Editing a nanobody against a metallophosphoesterase

The target is a metallophosphoesterase from Mycobacteriales: MERALRLLVLADNTDGWPTDAHGRWRLAQLVTETAPDAIISLGDYQAVHARAMAAAGAPAVLGVYGNHCTADYMPAAGIVDLVGDRSSPAKVGQLQLPDGSALRVLAVQGCVRYKPDLDDVLFTQNEYAAALRALPGADLVITHCPPAGINDAPDPAHVGIVALREWVDLHRPRWLLHGHTYENPARHLYGQTEVLYVSGCAVVDLELSGA

The starting nanobody, numbered sequentially rather than by an antibody scheme: EVQLVESGGGLVQPGGSLRLSCAASGRTSRFLAMAWYRQAPGKGRELVAGITGSGSTDYADSVKGRFTISRDNAKNTLYLQMNSLRPEDTAVYYCAAVRSVINYSGVILEEDYRYWGQGTLVTVSS

Predicted complex (target, then binder):
Amino acid sequence: MERALRLLVLADNTDGWPTDAHGRWRLAQLVTETAPDAIISLGDYQAVHARAMAAAGAPAVLGVYGNHCTADYMPAAGIVDLVGDRSSPAKVGQLQLPDGSALRVLAVQGCVRYKPDLDDVLFTQNEYAAALRALPGADLVITHCPPAGINDAPDPAHVGIVALREWVDLHRPRWLLHGHTYENPARHLYGQTEVLYVSGCAVVDLELSGA
Amino acid sequence: EVQLVESGGGLVQPGGSLRLSCAASGRTSRFLAMAWYRQAPGKGRELVAGITGSGSTDYADSVKGRFTISRDNAKNTLYLQMNSLRPEDTAVYYCAAVRSVINYSGVILEEDYRYWGQGTLVTVSS
């Protein structure tokens, strides 16, 4: 039996989002064309974008917050907040597969604190470490900010998460989806982990069968 | 492992017809798109025709009205019906497929295609 999970992944901006003649977003067009199993938001959107995602007709809509996400817009739109607590950097959860089994997911929100603002989703490296140290392994990482040394950048707002790098080294997830940073290859391997960088929009098949 | 195998190439006179087939095997379900590309001697590879999983089609201007792309999902087979062939259609024809597109721009580009066949030669000569 051939199994794949198709995700429509949205991150940071609306590049690649189809529009009608009046400039309104037509995500339902992409859902119809690609038949994704879920829409995954990687964050740095607003309530208006969340409503468009929720209305697109995908079987599931889930996400994490980015560092600029100052309001709880996902629950308000009916989108599953994978972390579920803006004060916690990360959570391991599950995505239900079509065959009734589950894919384990590490969800990570925000980015490394580079400013004092309390409304932004920001955590110190120590806060990330405390949260991630206790978490079990997962097959898929859904994160706004990348691990340190994997598509991160030297400027304060785009520094990678050290504890996430350590978690990836230890647990060797099959896939890692991230946004936030810039000037990265769309796809590369870090050990056995396939790293997928999304800016705007992606349609991604995760191959569940085989090694 | 996905494998794509082309067949149906050969020698044909100008004005003739050929039908190319591409048999897909392995983990072939839910290709986002499949396409035919061709490469003539001394030239770069170019798109001939593409078809999405939903059945939307796209054609190079040089082949519109003469070539028809189609897909049989039950057989995992892609076809290219080539009519009114011209000498400039002489090329190696490649079958290609894609499952994922990252940073999607609304267009599937040649570099998005991850799976390629070995090619089948079409020669159109008087």

Every structure and outcome here is a computed prediction, and none comes from an experiment.

We begin by changing the binder's leucine 32 to aspartate. In the CDR1 loop, Leu32 rests against the target's Thr34 and Val203. Is binding diminished?

Prediction: Yes, greatly, and the model cannot place the binder reliably. Burying a charge against these side chains probably costs too much, since aspartate must give up its surrounding water.

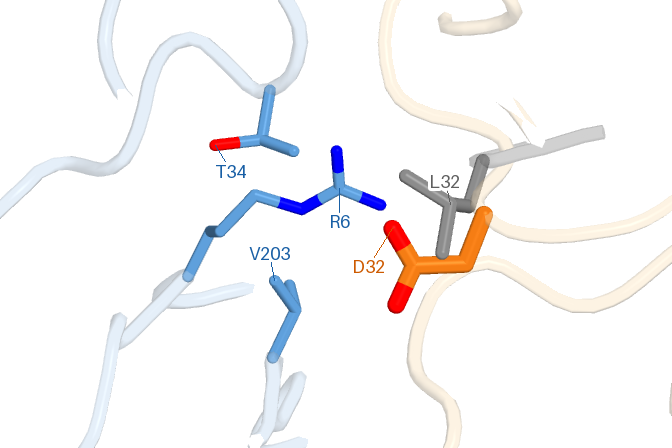
Leucine 32 to aspartate, with the old side chain gray, the new one orange, and target Arg6, Thr34 and Val203 blue. Each close-up shows one of several predicted models, with close polar atoms joined by dashes; only those that persist from model to model count as bonds in the text.

Next come threonine 28 to isoleucine in CDR1, with isoleucine 102 to glutamine and asparagine 103 to glycine in CDR3. Thr28 grazes target Glu2, Ile102 lies against target Ala186, Arg187, Leu196 and Ala202, and Asn103 hydrogen-bonds to the target backbone at Ser199 and Cys201. What is the effect on binding?

Prediction: Negative, strongly so, with no dependable complex. Lost hydrophobic packing and a floppier loop are both plausible, but the edits cannot be separated.

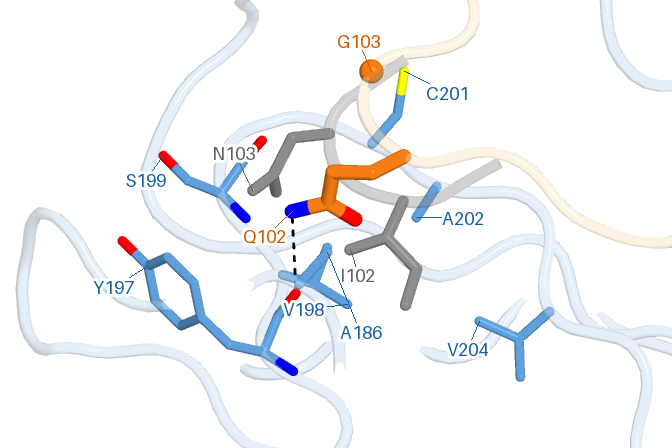
Isoleucine 102 to glutamine and asparagine 103 to glycine, near target Ala186, Ser199, Cys201 and Ala202.

Now take glycine 53 to isoleucine and serine 54 to glycine in CDR2, with valine 101 to isoleucine in CDR3. Gly53 has no lasting contact, Ser54 brushes target Glu33, and Val101 pairs backbone to backbone with target Val203. What does this do to binding?

Prediction: It strengthens binding, and all three edits are carried forward. Ile53 meets target Thr34, Gly54 and the binder's Thr52 hydrogen-bond to the backbone of target Glu33, and Ile101 keeps the backbone pairing. A closer fit to the target helix may outweigh some contacts lost by the binder's Ile102 and Asn103.

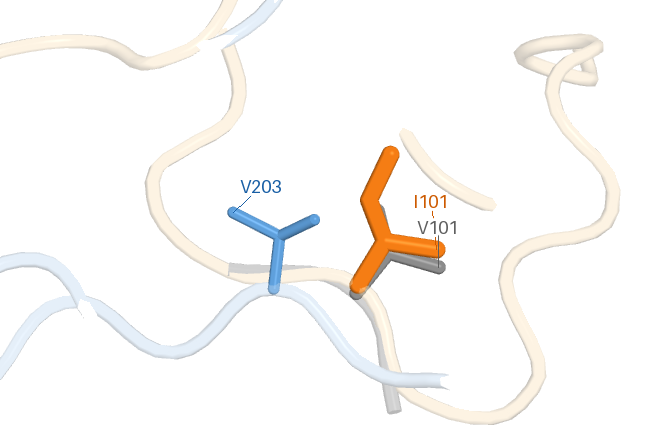
Valine 101 to isoleucine, beside target Val203.

On this new best design so far, we try arginine 27 to glutamate and phenylalanine 31 to tyrosine in CDR1, plus isoleucine 101 to valine. Arg27 forms a salt bridge with target Glu207, Phe31 skims target Arg6, and Ile101 pairs with target Val203. Does the variant hold on more tightly?

Prediction: Seemingly not; its grip stays similar, and the edits are dropped. Glu27 loses the bridge, Tyr31 stays marginal, and Val101 retains the backbone bond. The binder's Arg30 switches its salt bridge from target Asp37 to Glu2, suggesting an adaptable edge of the interface.

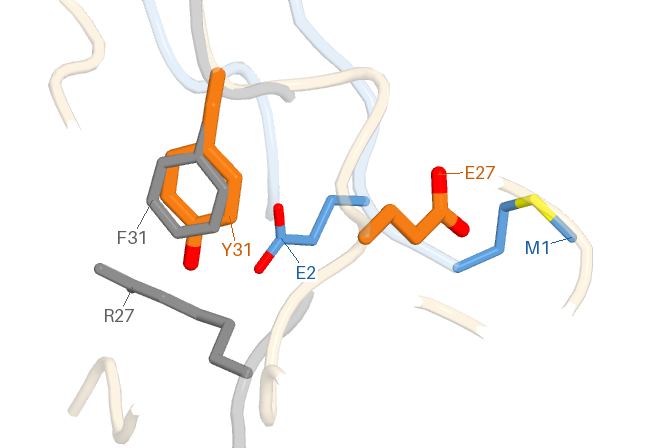
Arginine 27 to glutamate and phenylalanine 31 to tyrosine, with target Met1 and Glu2.

Consider leucine 32 to phenylalanine, glycine 54 to alanine and isoleucine 101 to aspartate. Leu32 contacts target Thr34 and Val203, while the other two make backbone bonds to target Glu33 and Val203, respectively. Does binding go down?

Prediction: Yes, it falls steeply, and no convincing arrangement emerges. Crowding at binder position 32 or 54, or a charge beside the target strand, could each be responsible.

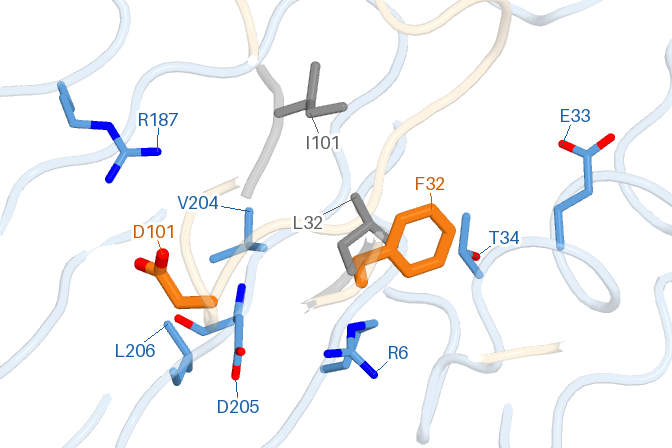
Isoleucine 101 to aspartate and leucine 32 to phenylalanine, overlaid on the earlier pose near target Arg6, Thr34 and Asp205.

This step changes only glycine 54 to tyrosine, where the binder's backbone bonds to that of target Glu33. Compared with the best design so far, has binding improved?

Prediction: No, it has declined sharply. Tyr54 leans on target Glu33 but loses the backbone bond, and the binder's Thr52 and Ile53 lose their holds on the helix. Glycine's small size and backbone freedom probably allow CDR2 its close approach.

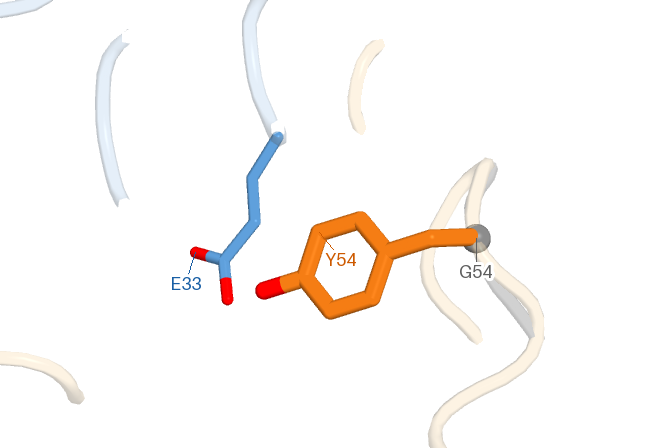
Glycine 54 to tyrosine, beside target Glu33.

Staying in CDR2, take threonine 52 to lysine, isoleucine 53 to arginine and glycine 54 to serine. Thr52 and Gly54 bond to the backbone of target Glu33, and Ile53 touches target Thr34. Is binding diminished?

Prediction: Yes, diminished. Lys52 and Ser54 find no stable partner, and Arg53 sits near the target's Arg6, another positive charge. Although the helix carries a glutamate, close fit seems to matter more here than added positive charge.

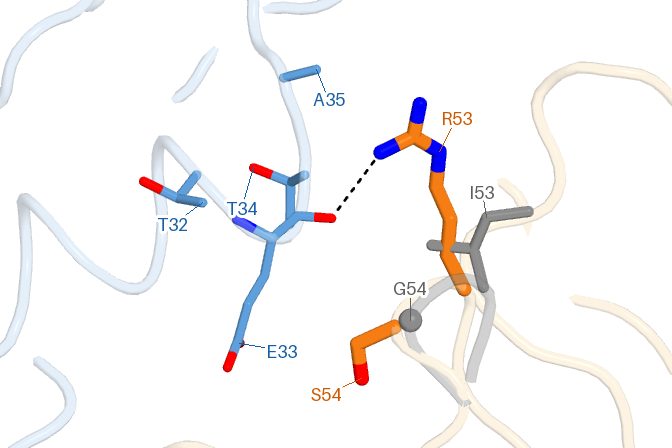
Isoleucine 53 to arginine and glycine 54 to serine, with target Thr32 through Ala35.

Now we combine leucine 32 to tyrosine, serine 56 to asparagine and serine 100 to glutamine, one in each loop. Leu32 sits on target Thr34 and Val203, and Ser56 on target Glu33. Ser100 touches target Val204 and hydrogen-bonds to the backbone of target Asp205. What is the effect?

Prediction: Negative, by a wide margin, leaving the binder's position uncertain. All three side chains grow, so they may simply not fit.

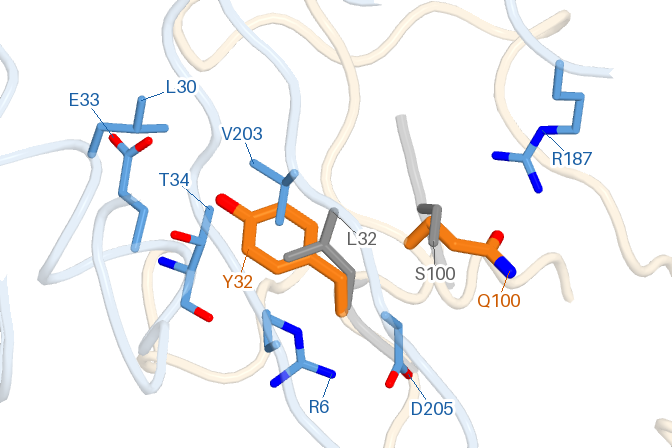
Serine 100 to glutamine and leucine 32 to tyrosine, overlaid on the earlier pose near target Thr34, Val203 and Asp205.

The next step pairs arginine 30 to threonine with isoleucine 102 to proline. In CDR1, Arg30 touches target Ala4, makes a backbone bond to target Arg6 despite their like charges, and forms a salt bridge with target Asp37. Ile102 covers target Ala186 and Ala202. What happens to binding?

Prediction: It weakens severely, and the model settles on no reliable complex. Threonine cannot form the salt bridge, and proline may distort CDR3 where it follows the target strand; either could explain the loss.

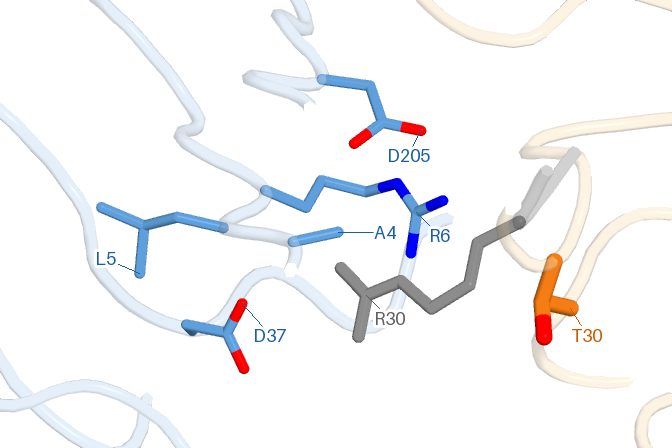
Arginine 30 to threonine, overlaid on the earlier pose near target Ala4, Arg6 and Asp37.

Back in CDR2, we change threonine 52 to isoleucine. Thr52 hydrogen-bonds to the backbone of target Glu33. Does this variant hold on more tightly?

Prediction: Seemingly yes, and the edit is kept. Ile52 trades the hydrogen bond for packing against the same residue. Glutamate has a nonpolar stretch below its charged tip, which may suit a compact hydrophobic neighbor.

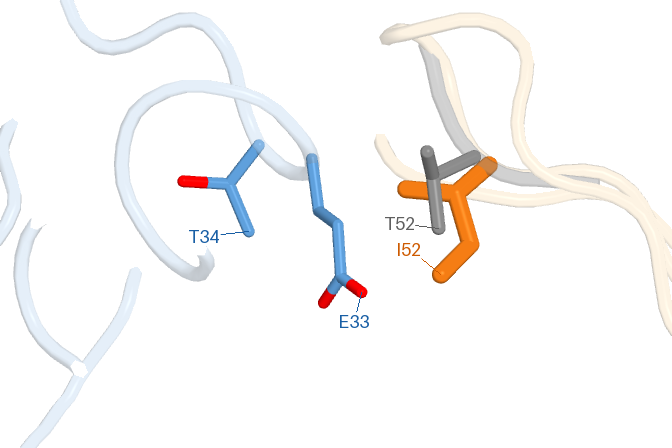
Threonine 52 to isoleucine, beside target Glu33 and Thr34.

Turn to CDR3, with serine 105 to asparagine and arginine 114 to asparagine. Ser105 scarcely reaches target Pro18, and Arg114 lies near target Arg187. Does binding go down?

Prediction: No, it goes up, and both edits join the best design so far. Asn105 only brushes target Gly16, and Asn114 has no regular partner. Elsewhere, the binder's Tyr104 gains contact with target Thr34, and its Ser29 a backbone bond to target Arg6, though salt bridges from binder Arg30 and Arg99 are lost. Relief of repulsion between Arg114 and target Arg187 is plausible, but neither edit is tested alone.

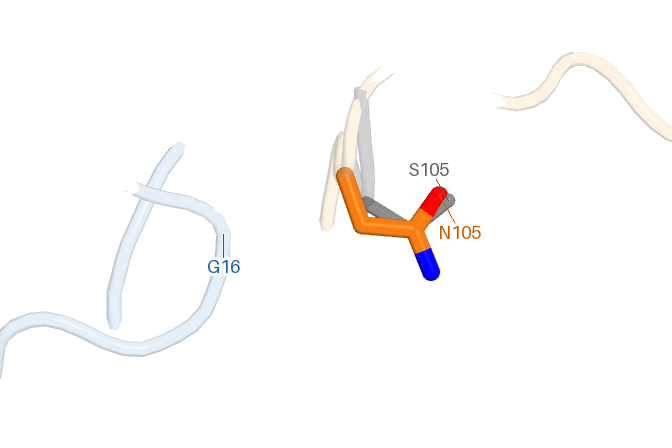
Serine 105 to asparagine, beside target Gly16.

Now try isoleucine 52 to tyrosine, where the binder presses against target Glu33. Has binding improved over the best design so far?

Prediction: No, it has declined. Tyr52 still meets target Glu33, but the binder's Tyr104 loses touch with target Thr34. The larger ring may disturb how the loops sit around the helix.

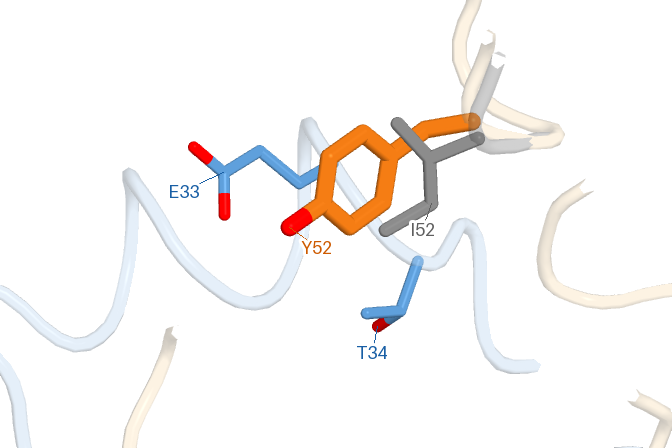
Isoleucine 52 to tyrosine, beside target Glu33 and Thr34.

Next is tyrosine 104 to isoleucine. This CDR3 residue nestles among target Leu30, Thr34, Cys201 and Val203, and shares a backbone bond with that cysteine. Is binding diminished?

Prediction: Yes, diminished. Ile104 keeps the bond and most of the packing, and adds target Ala202, but no longer reaches target Thr34. The binder's Ser29 also loses its bond to target Arg6. The aromatic ring probably spans the gap between helix and strand better.

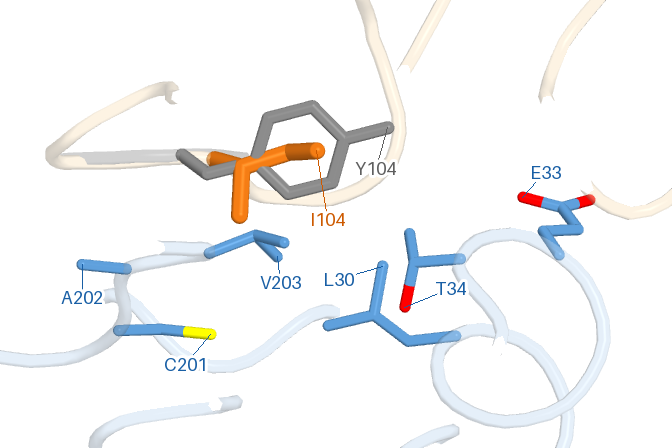
Tyrosine 104 to isoleucine, among target Leu30, Thr34, Cys201 and Val203.

Also in CDR3, take asparagine 103 to tyrosine with leucine 109 to arginine. Asn103 pairs its backbone with target Cys201, while Leu109 has no consistent contact. What is the effect?

Prediction: Negative. Tyr103 contacts target Ala186, Tyr197 and Ala202 and bonds to that tyrosine's backbone, while Arg109 hardly touches the target. The binder shifts, losing the backbone pairing at position 103 and the helix contacts of its Leu32 and Ile52. The new contacts apparently do not repay those losses.

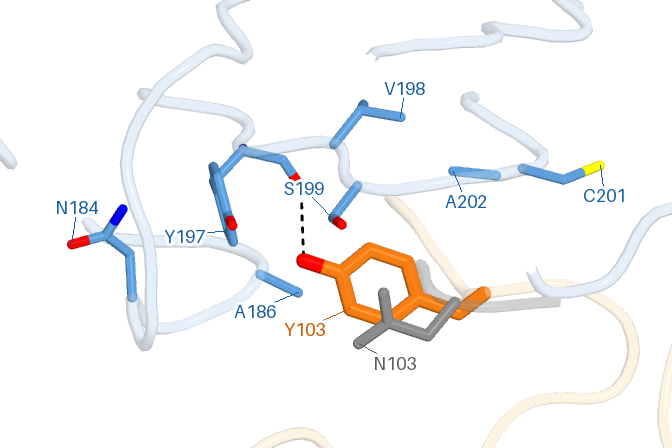
Asparagine 103 to tyrosine, near target Ala186, Tyr197, Cys201 and Ala202.

Consider phenylalanine 31 to glutamate. In CDR1, Phe31 makes only glancing contact with target Arg6. What does this edit do to binding?

Prediction: It weakens binding greatly. Glu31 gains a backbone bond to target Arg6, but the binder moves, its Ser29 loses its own bond there, and its Arg30 changes partners. Since tyrosine is tolerated in an earlier combination, an aromatic ring here may support the loop's shape.

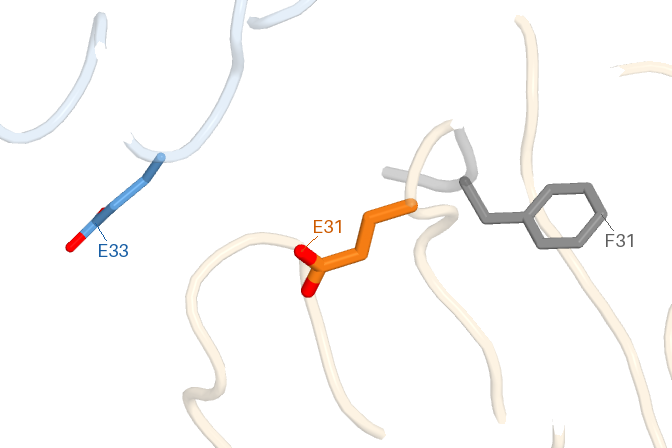
Phenylalanine 31 to glutamate, with target Glu33.

This step joins isoleucine 53 to asparagine with serine 100 to valine. Ile53 lies against target Arg6 and Thr34, and Ser100 touches target Val204 while bonding to the backbone of target Asp205. Is the grip any tighter?

Prediction: Seemingly not; it loosens drastically, with no trustworthy placement. Asparagine is a poor substitute for hydrophobic packing, and valine lacks serine's hydroxyl, so both edits may contribute.

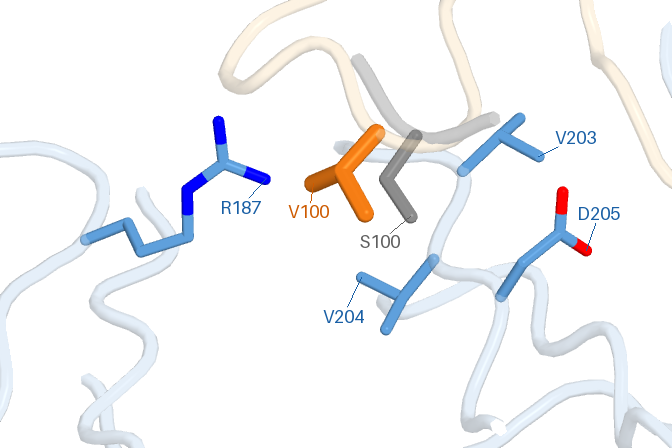
Serine 100 to valine, near target Arg187, Val203, Val204 and Asp205.

Now take isoleucine 53 to tyrosine, asparagine 103 to tyrosine and asparagine 105 to threonine. Ile53 contacts target Arg6 and Thr34, Asn103 pairs with target Cys201, and Asn105 grazes target Gly16. Does binding go down?

Prediction: Yes, a long way. Tyr53 meets target Ala35 instead, Tyr103 loses the backbone bond, and Thr105 settles against target Gly16. Both variants with Tyr103 lose that bond, which suggests the ring interferes with strand pairing, though its share of the loss is unknown.

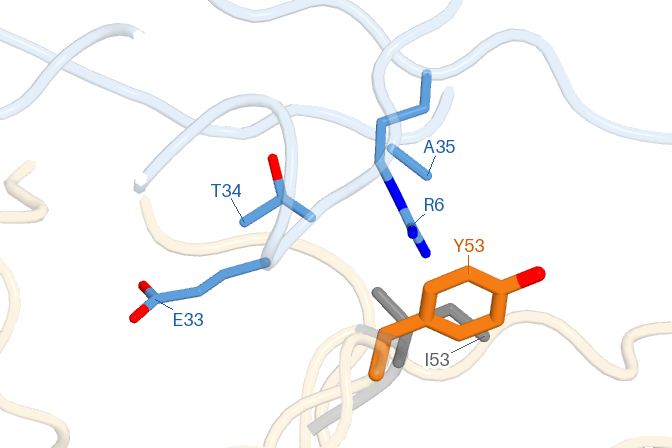
Isoleucine 53 to tyrosine, near target Arg6, Glu33, Thr34 and Ala35.

The best design overall carries threonine 52 to isoleucine, glycine 53 to isoleucine, serine 54 to glycine, valine 101 to isoleucine, serine 105 to asparagine and arginine 114 to asparagine. It is predicted to bind far better than the start, with a confidently modelled interface.

Its sequence is: EVQLVESGGGLVQPGGSLRLSCAASGRTSRFLAMAWYRQAPGKGRELVAGIIIGGSTDYADSVKGRFTISRDNAKNTLYLQMNSLRPEDTAVYYCAAVRSIINYNGVILEEDYNYWGQGTLVTVSS

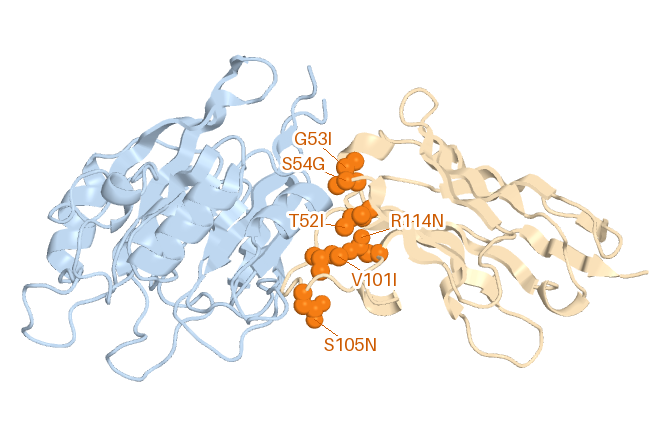
The final complex, with the target pale blue, the binder pale orange, and side chains that differ from the start as orange spheres.

So what does this target want? The predictions favor a CDR3 that follows the target strand from Cys201 to Asp205, with backbone bonds from binder positions 101, 103 and 104. Its favored side chains are a small hydrogen-bonding serine at 100, isoleucine or perhaps valine at 101, hydrophobic isoleucine at 102, asparagine at 103, and a tyrosine at 104 that reaches both strand and helix.

Against the target helix at Glu33 and Thr34, they favor branched nonpolar side chains at binder positions 32, 52 and 53, with glycine at 54. The binder's Arg30 and Arg99 complement the acidic patch at target Asp205 and Glu207, and an aromatic residue at binder position 31 appears worth keeping despite its slight contact.

The predictions disfavor negative charge at binder positions 31 and 32, tyrosine at 52 or 54, and, less certainly, bulk at 53 and 103 or added positive charge near target Arg6 and Arg187. Above all, they discourage new contacts bought at the expense of the backbone bonds that appear to keep the binder aligned.